# Editing a minibinder against a GRAM domain-containing protein

The target is a GRAM domain-containing protein from Bacteroidota.

Target sequence: MNPTELIAEETKIDTWTIHYTPPSGGIFNGKLTVTNQKLHFVANYNMSLKGLLEDELYIKNGSEGHLTIPKSRITKVETHKSFFHKKVIVSMDNGQNHIFNYGMLNIDKVAEAIAAK

Starting binder sequence: SIKTIISILKGEVYAILQQIDDTYDKADEIEENEGSLKKIAKQIKKVAKLQKMRKATIKAIKTLQKLLQ

Structure prediction before any mutation:
């Protein structure tokens, strides 16, 4: 079976410039792209996520590494809204959480895209 | 070297981003505890200064990257 067959069915929903906090902590500014099958995050300024993620979630693309989360491994999508931090918390089947923080901007479309299939 | 300076400046951008996030966390704590608007405004002014520093640091990185091309 050709891996492209699965990728060819993948449809981009949207992309946001957003802050990401891995389960290990820290904050990365970058771009989150959500598809019907996956979440992709690439940190700005060639900042590496290597060593902060499960090996299966880390994919090197060219000279950059990025996070890839299959939606099939997501068990819960929650929002947490304070005045200055609008966050979506993505809970994984291994109990770890990935946090995307849109600051004061509307997180609901991000959460809806992550929850969509 | 220019590459070394760029690497240091990228680290500084990350450090400033942490400070901005921490400052917003403090503003959230003040807001959640029904604190004064003056105290919140002070945190927002601190964020504005940090954002200016971040933007200037990013501009410096971009200028140095052009010198490598």
């Amino acid at each position: 079976m050709n891996p492209t067959e699965l990728i060819a069915e993948e449809t981009k929903i949207d992309t946001w410039t957003i802050h990401y906090t891995p389960p290990s902590g820290g904050i990365f500014n970058g771009k989150l792209t959500v598809t019907n099958q996956k979440l992709h995050f690439v940190a700005n300024y060639n900042m590496s996520l290597k060593g902060l993620l499960e090996d299966e979630l880390y994919i090197k693309n060219g000279s950059e590494g990025h996070l890839t989360i299959p939606k099939s491994r997501i068990t819960k999508v929650e929002t947490h809204k304070s005045f200055f931090h609008k966050k979506v918390i993505v809970s994984m089947d291994n109990g770890q959480n990935h946090i995307f923080n849109y600051g004061m901007l509307n997180i609901d479309k991000v959460a809806e895209a992550i929850a969509a299939k | 070297s220019i590459k070394t300076i760029i690497s240091i400046l990228k680290g500084e951008v990350y450090a400033i981003l942490q400070q901005i996030d921490d400052t917003y966390d403090k503003a959230d704590e003040i807001e959640e505890n029904e604190g004064s608007l003056k105290k919140i405004a002070k945190q927002i002014k601190k964020v504005a200064k940090l954002q200016k520093m971040r933007k200037a640091t990013i501009k410096a990185i971009k200028t140095l990257q052009k010198l490598l091309q």

None of these binders has been made or tested, and all structures and outcomes are computed predictions.

## Round 1: Gln18Ile and Ala27Phe

After Gln18Ile and Ala27Phe, both in the binder's first helix, the interface is predicted to be less stable. In the starting design, Gln18 grazes target Gly26 and Ile27, and Ala27 rests against target Phe84. The variant cannot be placed reliably. A phenyl ring in place of a methyl group may crowd Phe84, but neither edit is tried alone. The starting design remains the running best.

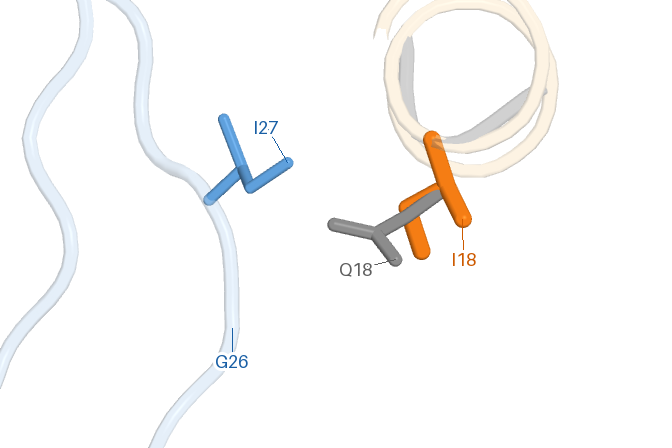
Gln18Ile overlaid on the earlier pose near target Gly26 and Ile27, with the old side chain gray, the new one orange and target residues blue. Dashes in these pictures mark polar contacts in a single prediction; the description keeps to bonds found in a majority of the models.

## Round 2: Asp25Ser

Against the running best, Asp25Ser gives stronger predicted binding. Both the old and new first-helix residues hydrogen-bond to target His85, and the backbone of binder Asp21 now bonds to that histidine too. The small, neutral serine may let the helix settle more comfortably against this target loop. The edit carries forward.

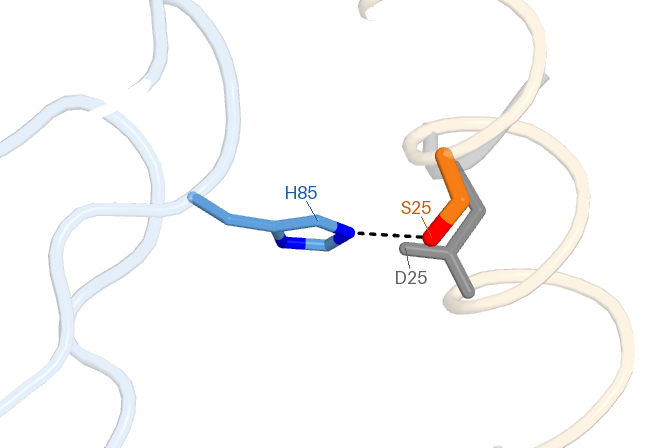
Asp25Ser beside target His85.

## Round 3: Asp21His and Asp28Trp

For Asp21His with Asp28Trp, predicted binding is far lower. In the running best, binder Asp21 lies against target Ile27, while Asp28, two turns along the first helix, hydrogen-bonds to target Ser82 and the backbone of Phe83 and Phe84. No dependable binding mode emerges for the variant. Tryptophan cannot accept hydrogen bonds as a carboxylate does, though the histidine may also be responsible. Both edits are dropped.

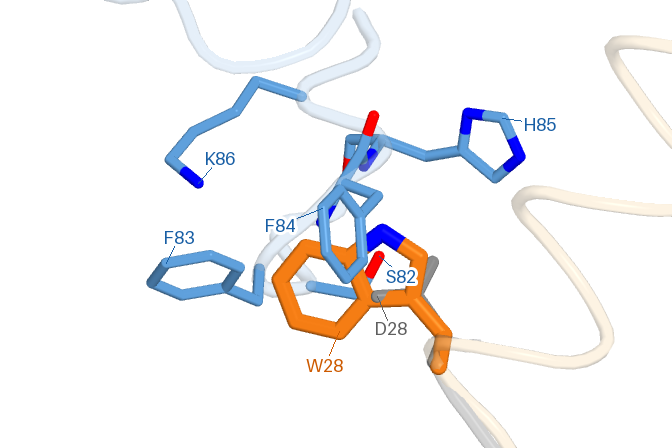
Asp28Trp overlaid on the earlier pose, with target Ser82, Phe83, Phe84 and His85.

## Round 4: Tyr24Glu and Gln65Ser

With Tyr24Glu and Gln65Ser, the binder is expected to bind much less strongly. Its Tyr24 leans on target Phe84 and His85 in the starting design, whereas Gln65, in the second helix, only brushes target Tyr45 and Asn46. The variant's placement is uncertain. Trading an aromatic ring for a charge beside Phe84 seems the likelier cause, although the edits are not separated. Neither is kept.

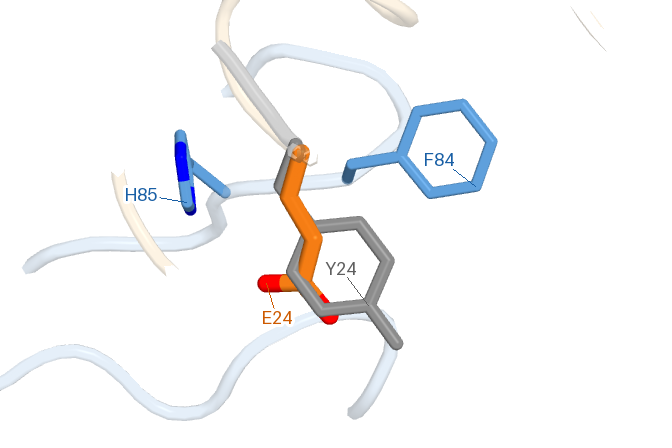
Tyr24Glu superimposed on the earlier pose beside target Phe84 and His85.

## Round 5: Asp21Tyr

The computed effect of Asp21Tyr is a large reduction in target engagement. Binder Asp21 sits against target Ile27 with its backbone bonded to target His85; with tyrosine, the complex has no well-defined arrangement. Tyrosine has the same backbone atoms, so its bulky ring may be keeping the helix from seating. Asp21 stays.

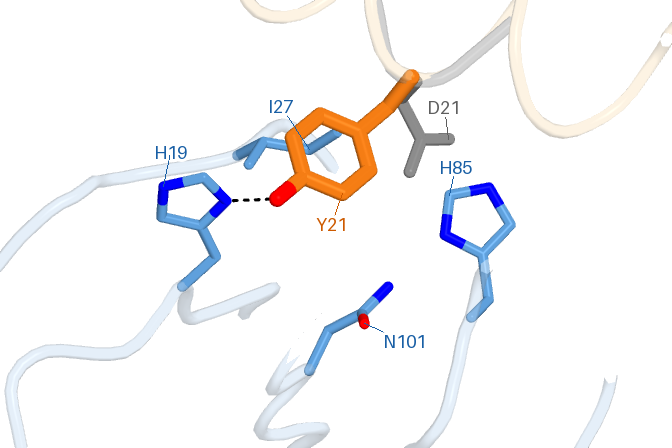
Asp21Tyr among target His19, Ile27, His85 and Asn101.

## Round 6: Tyr14Met and Arg54Lys

With Tyr14Met and Arg54Lys, modelled binding improves over the running best. In the first helix, Tyr14 contacts target Phe28 and Met47, and Met14 keeps these while also reaching target Gly26 and Ile27. A flexible, nonpolar chain may follow this surface better than a rigid ring. Binder position 54, in the second helix, has no consistent target contact before or after, which points toward Met14 without proving it. Both edits carry forward.

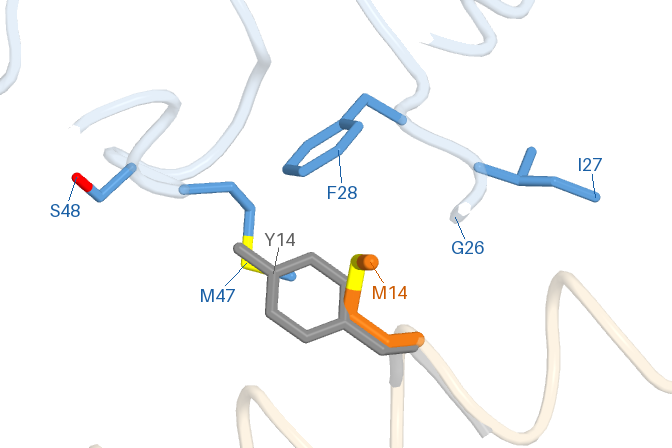
Tyr14Met with target Gly26, Ile27, Phe28 and Met47.

## Round 7: Glu32Lys and Ile40Leu

The interface after Glu32Lys and Ile40Leu is predicted to be far less stable. Binder Glu32 skims target Ser82, and Ile40, in the second helix, presses against target Phe84. The variant yields no trustworthy contacts. Reversing a charge near target Lys81 could cause repulsion, and moving a side-chain branch could spoil the fit around Phe84. The running best is unchanged.

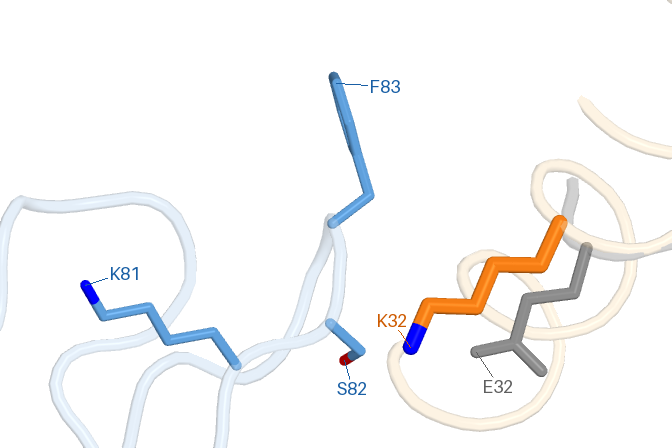
Glu32Lys overlaid on the earlier pose near target Lys81, Ser82 and Phe83.

## Round 8: Asp21Ile

Compared with the running best, Asp21Ile is predicted to bind far more weakly. The aspartate's contact with target Ile27 might suggest room for a hydrophobic residue, yet the isoleucine variant has no reliable position on the target. Together with the tyrosine result, this suggests that the site beside target His85 needs a compact polar side chain, perhaps a negative one. Asp21 is retained.

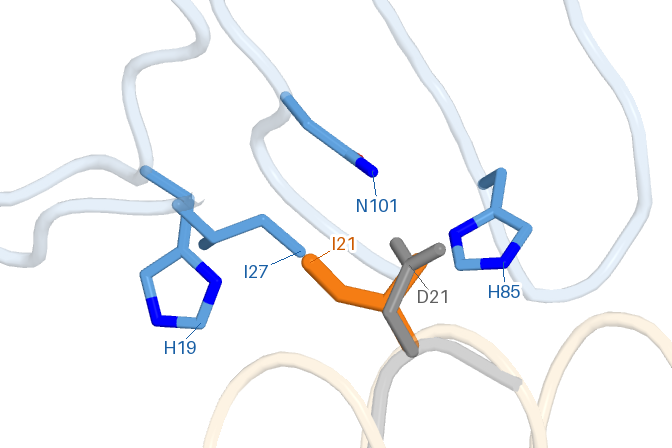
Asp21Ile superimposed on the earlier pose among target His19, Ile27, His85 and Asn101.

## Round 9: Glu32Asn

For Glu32Asn, computed binding is lower. The faint contact with target Ser82 fades and the binder shifts. Far along the same helix, binder Lys10 loses its hydrogen bond to the backbone of target Asn46, and both Lys10 and Val13 leave target Met47. Loss of negative charge, shared with Glu32Lys, may matter, but the local contacts do not explain these distant changes. The edit is dropped.

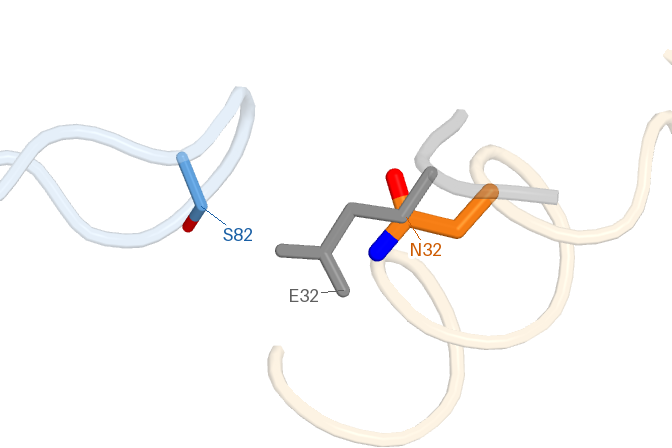
Glu32Asn near target Ser82.

## Round 10: Gln18Phe and Asp28Glu

Edited by Gln18Phe and Asp28Glu, the binder is expected to hold the target much less strongly. Its Gln18 is only lightly in touch with target Ile27, while Asp28 hydrogen-bonds into the target loop from Ser82 to Phe84. Where the variant sits is unresolved. Glutamate keeps the charge but adds a methylene, which may misplace the carboxylate; the new ring at position 18 could also interfere. Neither edit is kept.

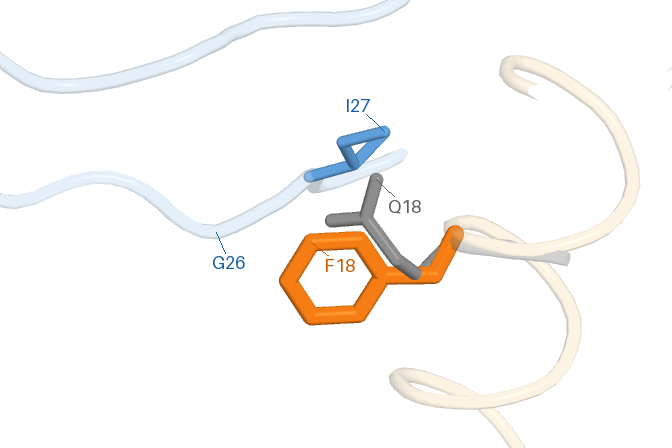
Gln18Phe overlaid on the earlier pose beside target Gly26 and Ile27.

## Round 11: Val13Arg and Met14Gln

Val13Arg and Met14Gln together reduce predicted target engagement. Binder Arg13 still meets target Met47, as valine does. Gln14 exchanges methionine's packing across target Gly26, Ile27, Phe28 and Met47 for a hydrogen bond to the Ile27 backbone. Binder Lys10 also loses target Asn46 and Met47, and binder Lys62 loses target Tyr45. The new bond may not repay the lost nonpolar contact, though arginine's share is unknown. The running best stands.

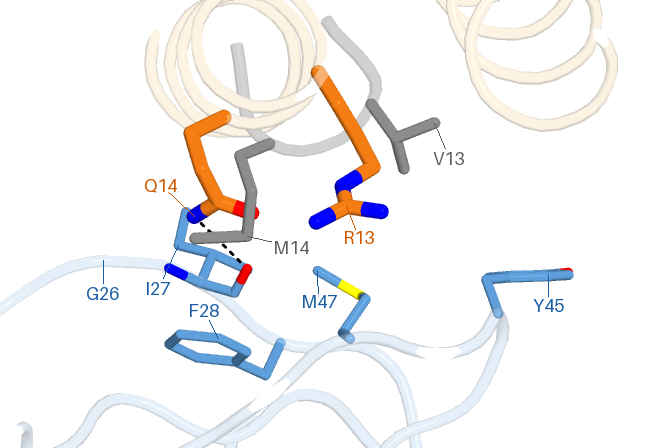
Met14Gln and Val13Arg with target Gly26, Ile27, Phe28, Tyr45 and Met47.

## Round 12: Asp28Leu

With Asp28Leu, modelled binding deteriorates sharply. Leucine resembles aspartate in shape, but its side chain cannot hydrogen-bond to target Ser82 or the backbone of Phe83 and Phe84, and no convincing complex is predicted. Because this edit comes alone, it gives the clearest reason to infer that those polar contacts anchor the binder. Asp28 stays.

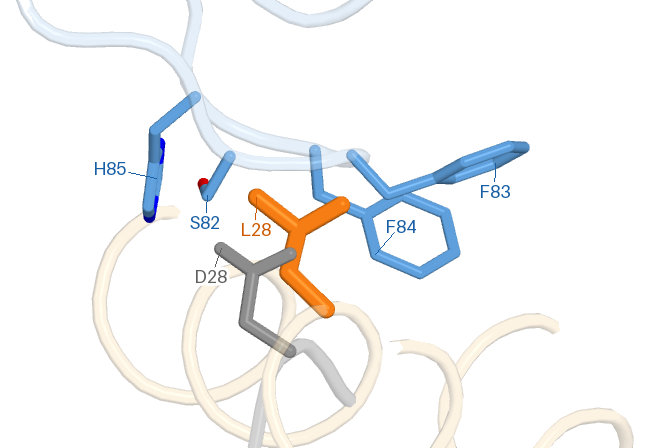
Asp28Leu superimposed on the earlier pose with target Ser82, Phe83, Phe84 and His85.

## Round 13: Met14Tyr and Tyr24Ile

After Met14Tyr and Tyr24Ile, the predicted interface is far less stable. In the running best, Met14 covers the target patch around Phe28 and Met47, and Tyr24 lies against target Phe84. The variant's orientation is uncertain. Earlier designs dock with Tyr14, so suspicion falls mainly on Ile24: hydrophobicity alone may not replace the reach and flat face of an aromatic ring. Both edits are dropped.

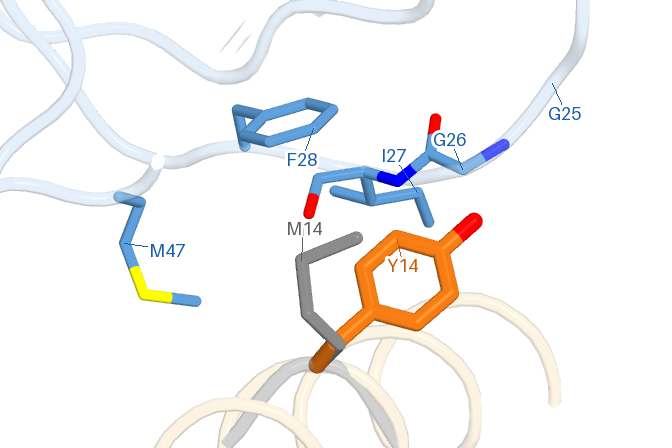
Met14Tyr overlaid on the earlier pose near target Gly26, Ile27, Phe28 and Met47.

## Round 14: Leu17Phe and Ile58Val

Relative to the running best, Leu17Phe with Ile58Val gives far weaker predicted binding. In the first helix, Leu17 rests on target Ile27, whereas Phe17 meets target His19 instead. In the second, Ile58 contacts target Tyr45, but the shorter Val58 finds no lasting partner. Either lost hydrophobic contact could account for the decline, and the new one apparently does not compensate. Neither edit carries forward.

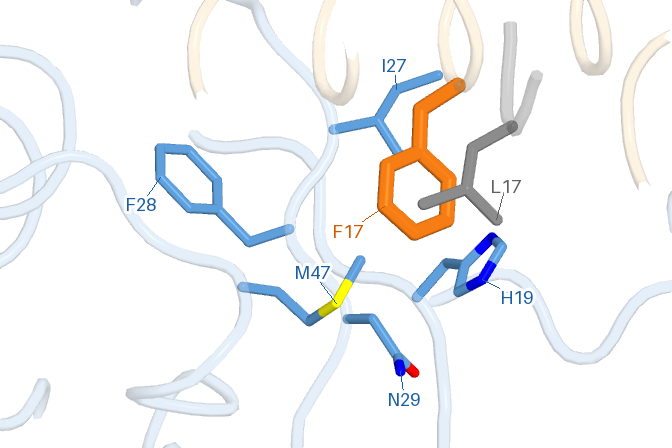
Leu17Phe among target His19, Ile27, Phe28, Asn29 and Met47.

## Round 15: Glu31Leu and Ile44Val

For Glu31Leu with Ile44Val, predicted binding is higher. Glu31, in the first helix, has no persistent target contact in the running best, while Leu31 settles against target Phe83. In the second helix, Val44 preserves isoleucine's contact with target Phe84. Elsewhere, binder Met14 loses touch with target Ile27. A nonpolar partner for Phe83 plausibly explains the gain, but the smaller valine may contribute. Both edits join the running best.

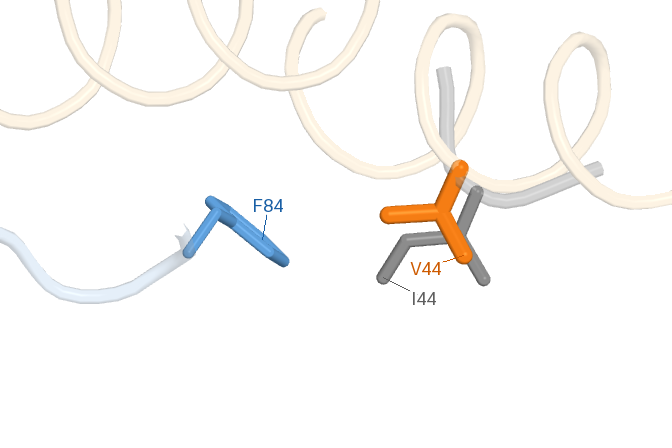
Ile44Val beside target Phe84.

## Round 16: Asp28Gln and Gln65Val

With Asp28Gln and Gln65Val, the binder is expected to bind less strongly. Gln28 keeps aspartate's hydrogen bonds and packing along target Ser82 to Phe84, while Val65 gives up a marginal contact with target Tyr45 and Asn46. Binder Leu17 gains target Phe28 and Asn29, but target His85 loses both its bond to the binder's Asp21 backbone and its contact with Tyr24. The longer glutamine may satisfy the loop while nudging the helix off His85, although Val65 cannot be excluded. Neither edit is kept.

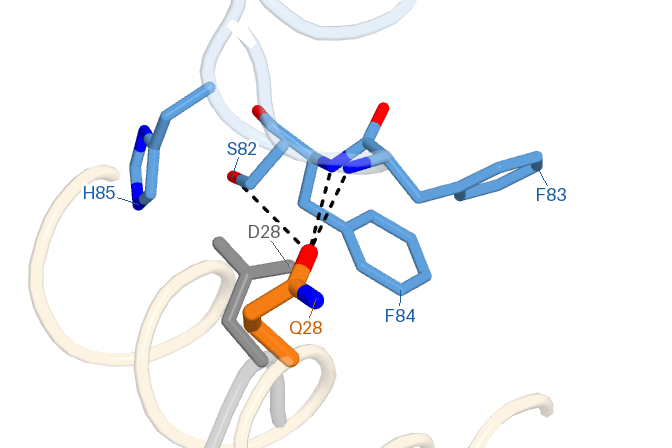
Asp28Gln with target Ser82, Phe83, Phe84 and His85.

## The overall best design

The best design is that of round 15, carrying Tyr14Met, Asp25Ser, Glu31Leu, Ile44Val and Arg54Lys. Its predicted binding is far better than that of the start, and its interface is modelled with confidence.

Final sequence: SIKTIISILKGEVMAILQQIDDTYSKADEILENEGSLKKIAKQVKKVAKLQKMKKATIKAIKTLQKLLQ

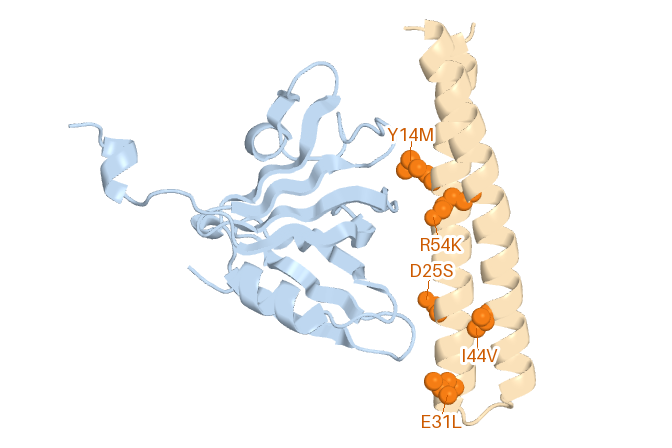
The whole final complex, with the target pale blue, the binder pale orange and side chains that differ from the start as orange spheres.

## What this target wants from a binder

The predictions favor a binder that meets the target's Ser82 to His85 loop with short polar side chains surrounded by nonpolar ones. Binder Asp28 bonds to Ser82 and the loop backbone, while Ser25 and the backbone of Asp21 hold His85. An aromatic Tyr24, a small Ala27 and the aliphatic Ile40 and Val44 gather around target Phe84, and binder Leu31 covers target Phe83.

Across the rest of the site, they favor well-fitted, mostly hydrophobic contacts: binder Met14 on target Phe28 and Met47, Val13 on target Met47, Leu17 on target Ile27, and Ile58 and Lys62 on target Tyr45. Binder Lys10 adds a hydrogen bond to the backbone of target Asn46.

The clearest things to avoid in the binder, judging from single edits, are bulky or hydrophobic residues at position 21, a side chain unable to hydrogen-bond at 28, and replacing Glu32 with asparagine. Paired edits warn more tentatively against lengthening residue 28, removing the ring at 24, enlarging 17 or 27, shortening 58, and making 14 polar. Nonpolar side chains appear to help predicted binding where they fit a nonpolar patch and leave the polar anchors intact.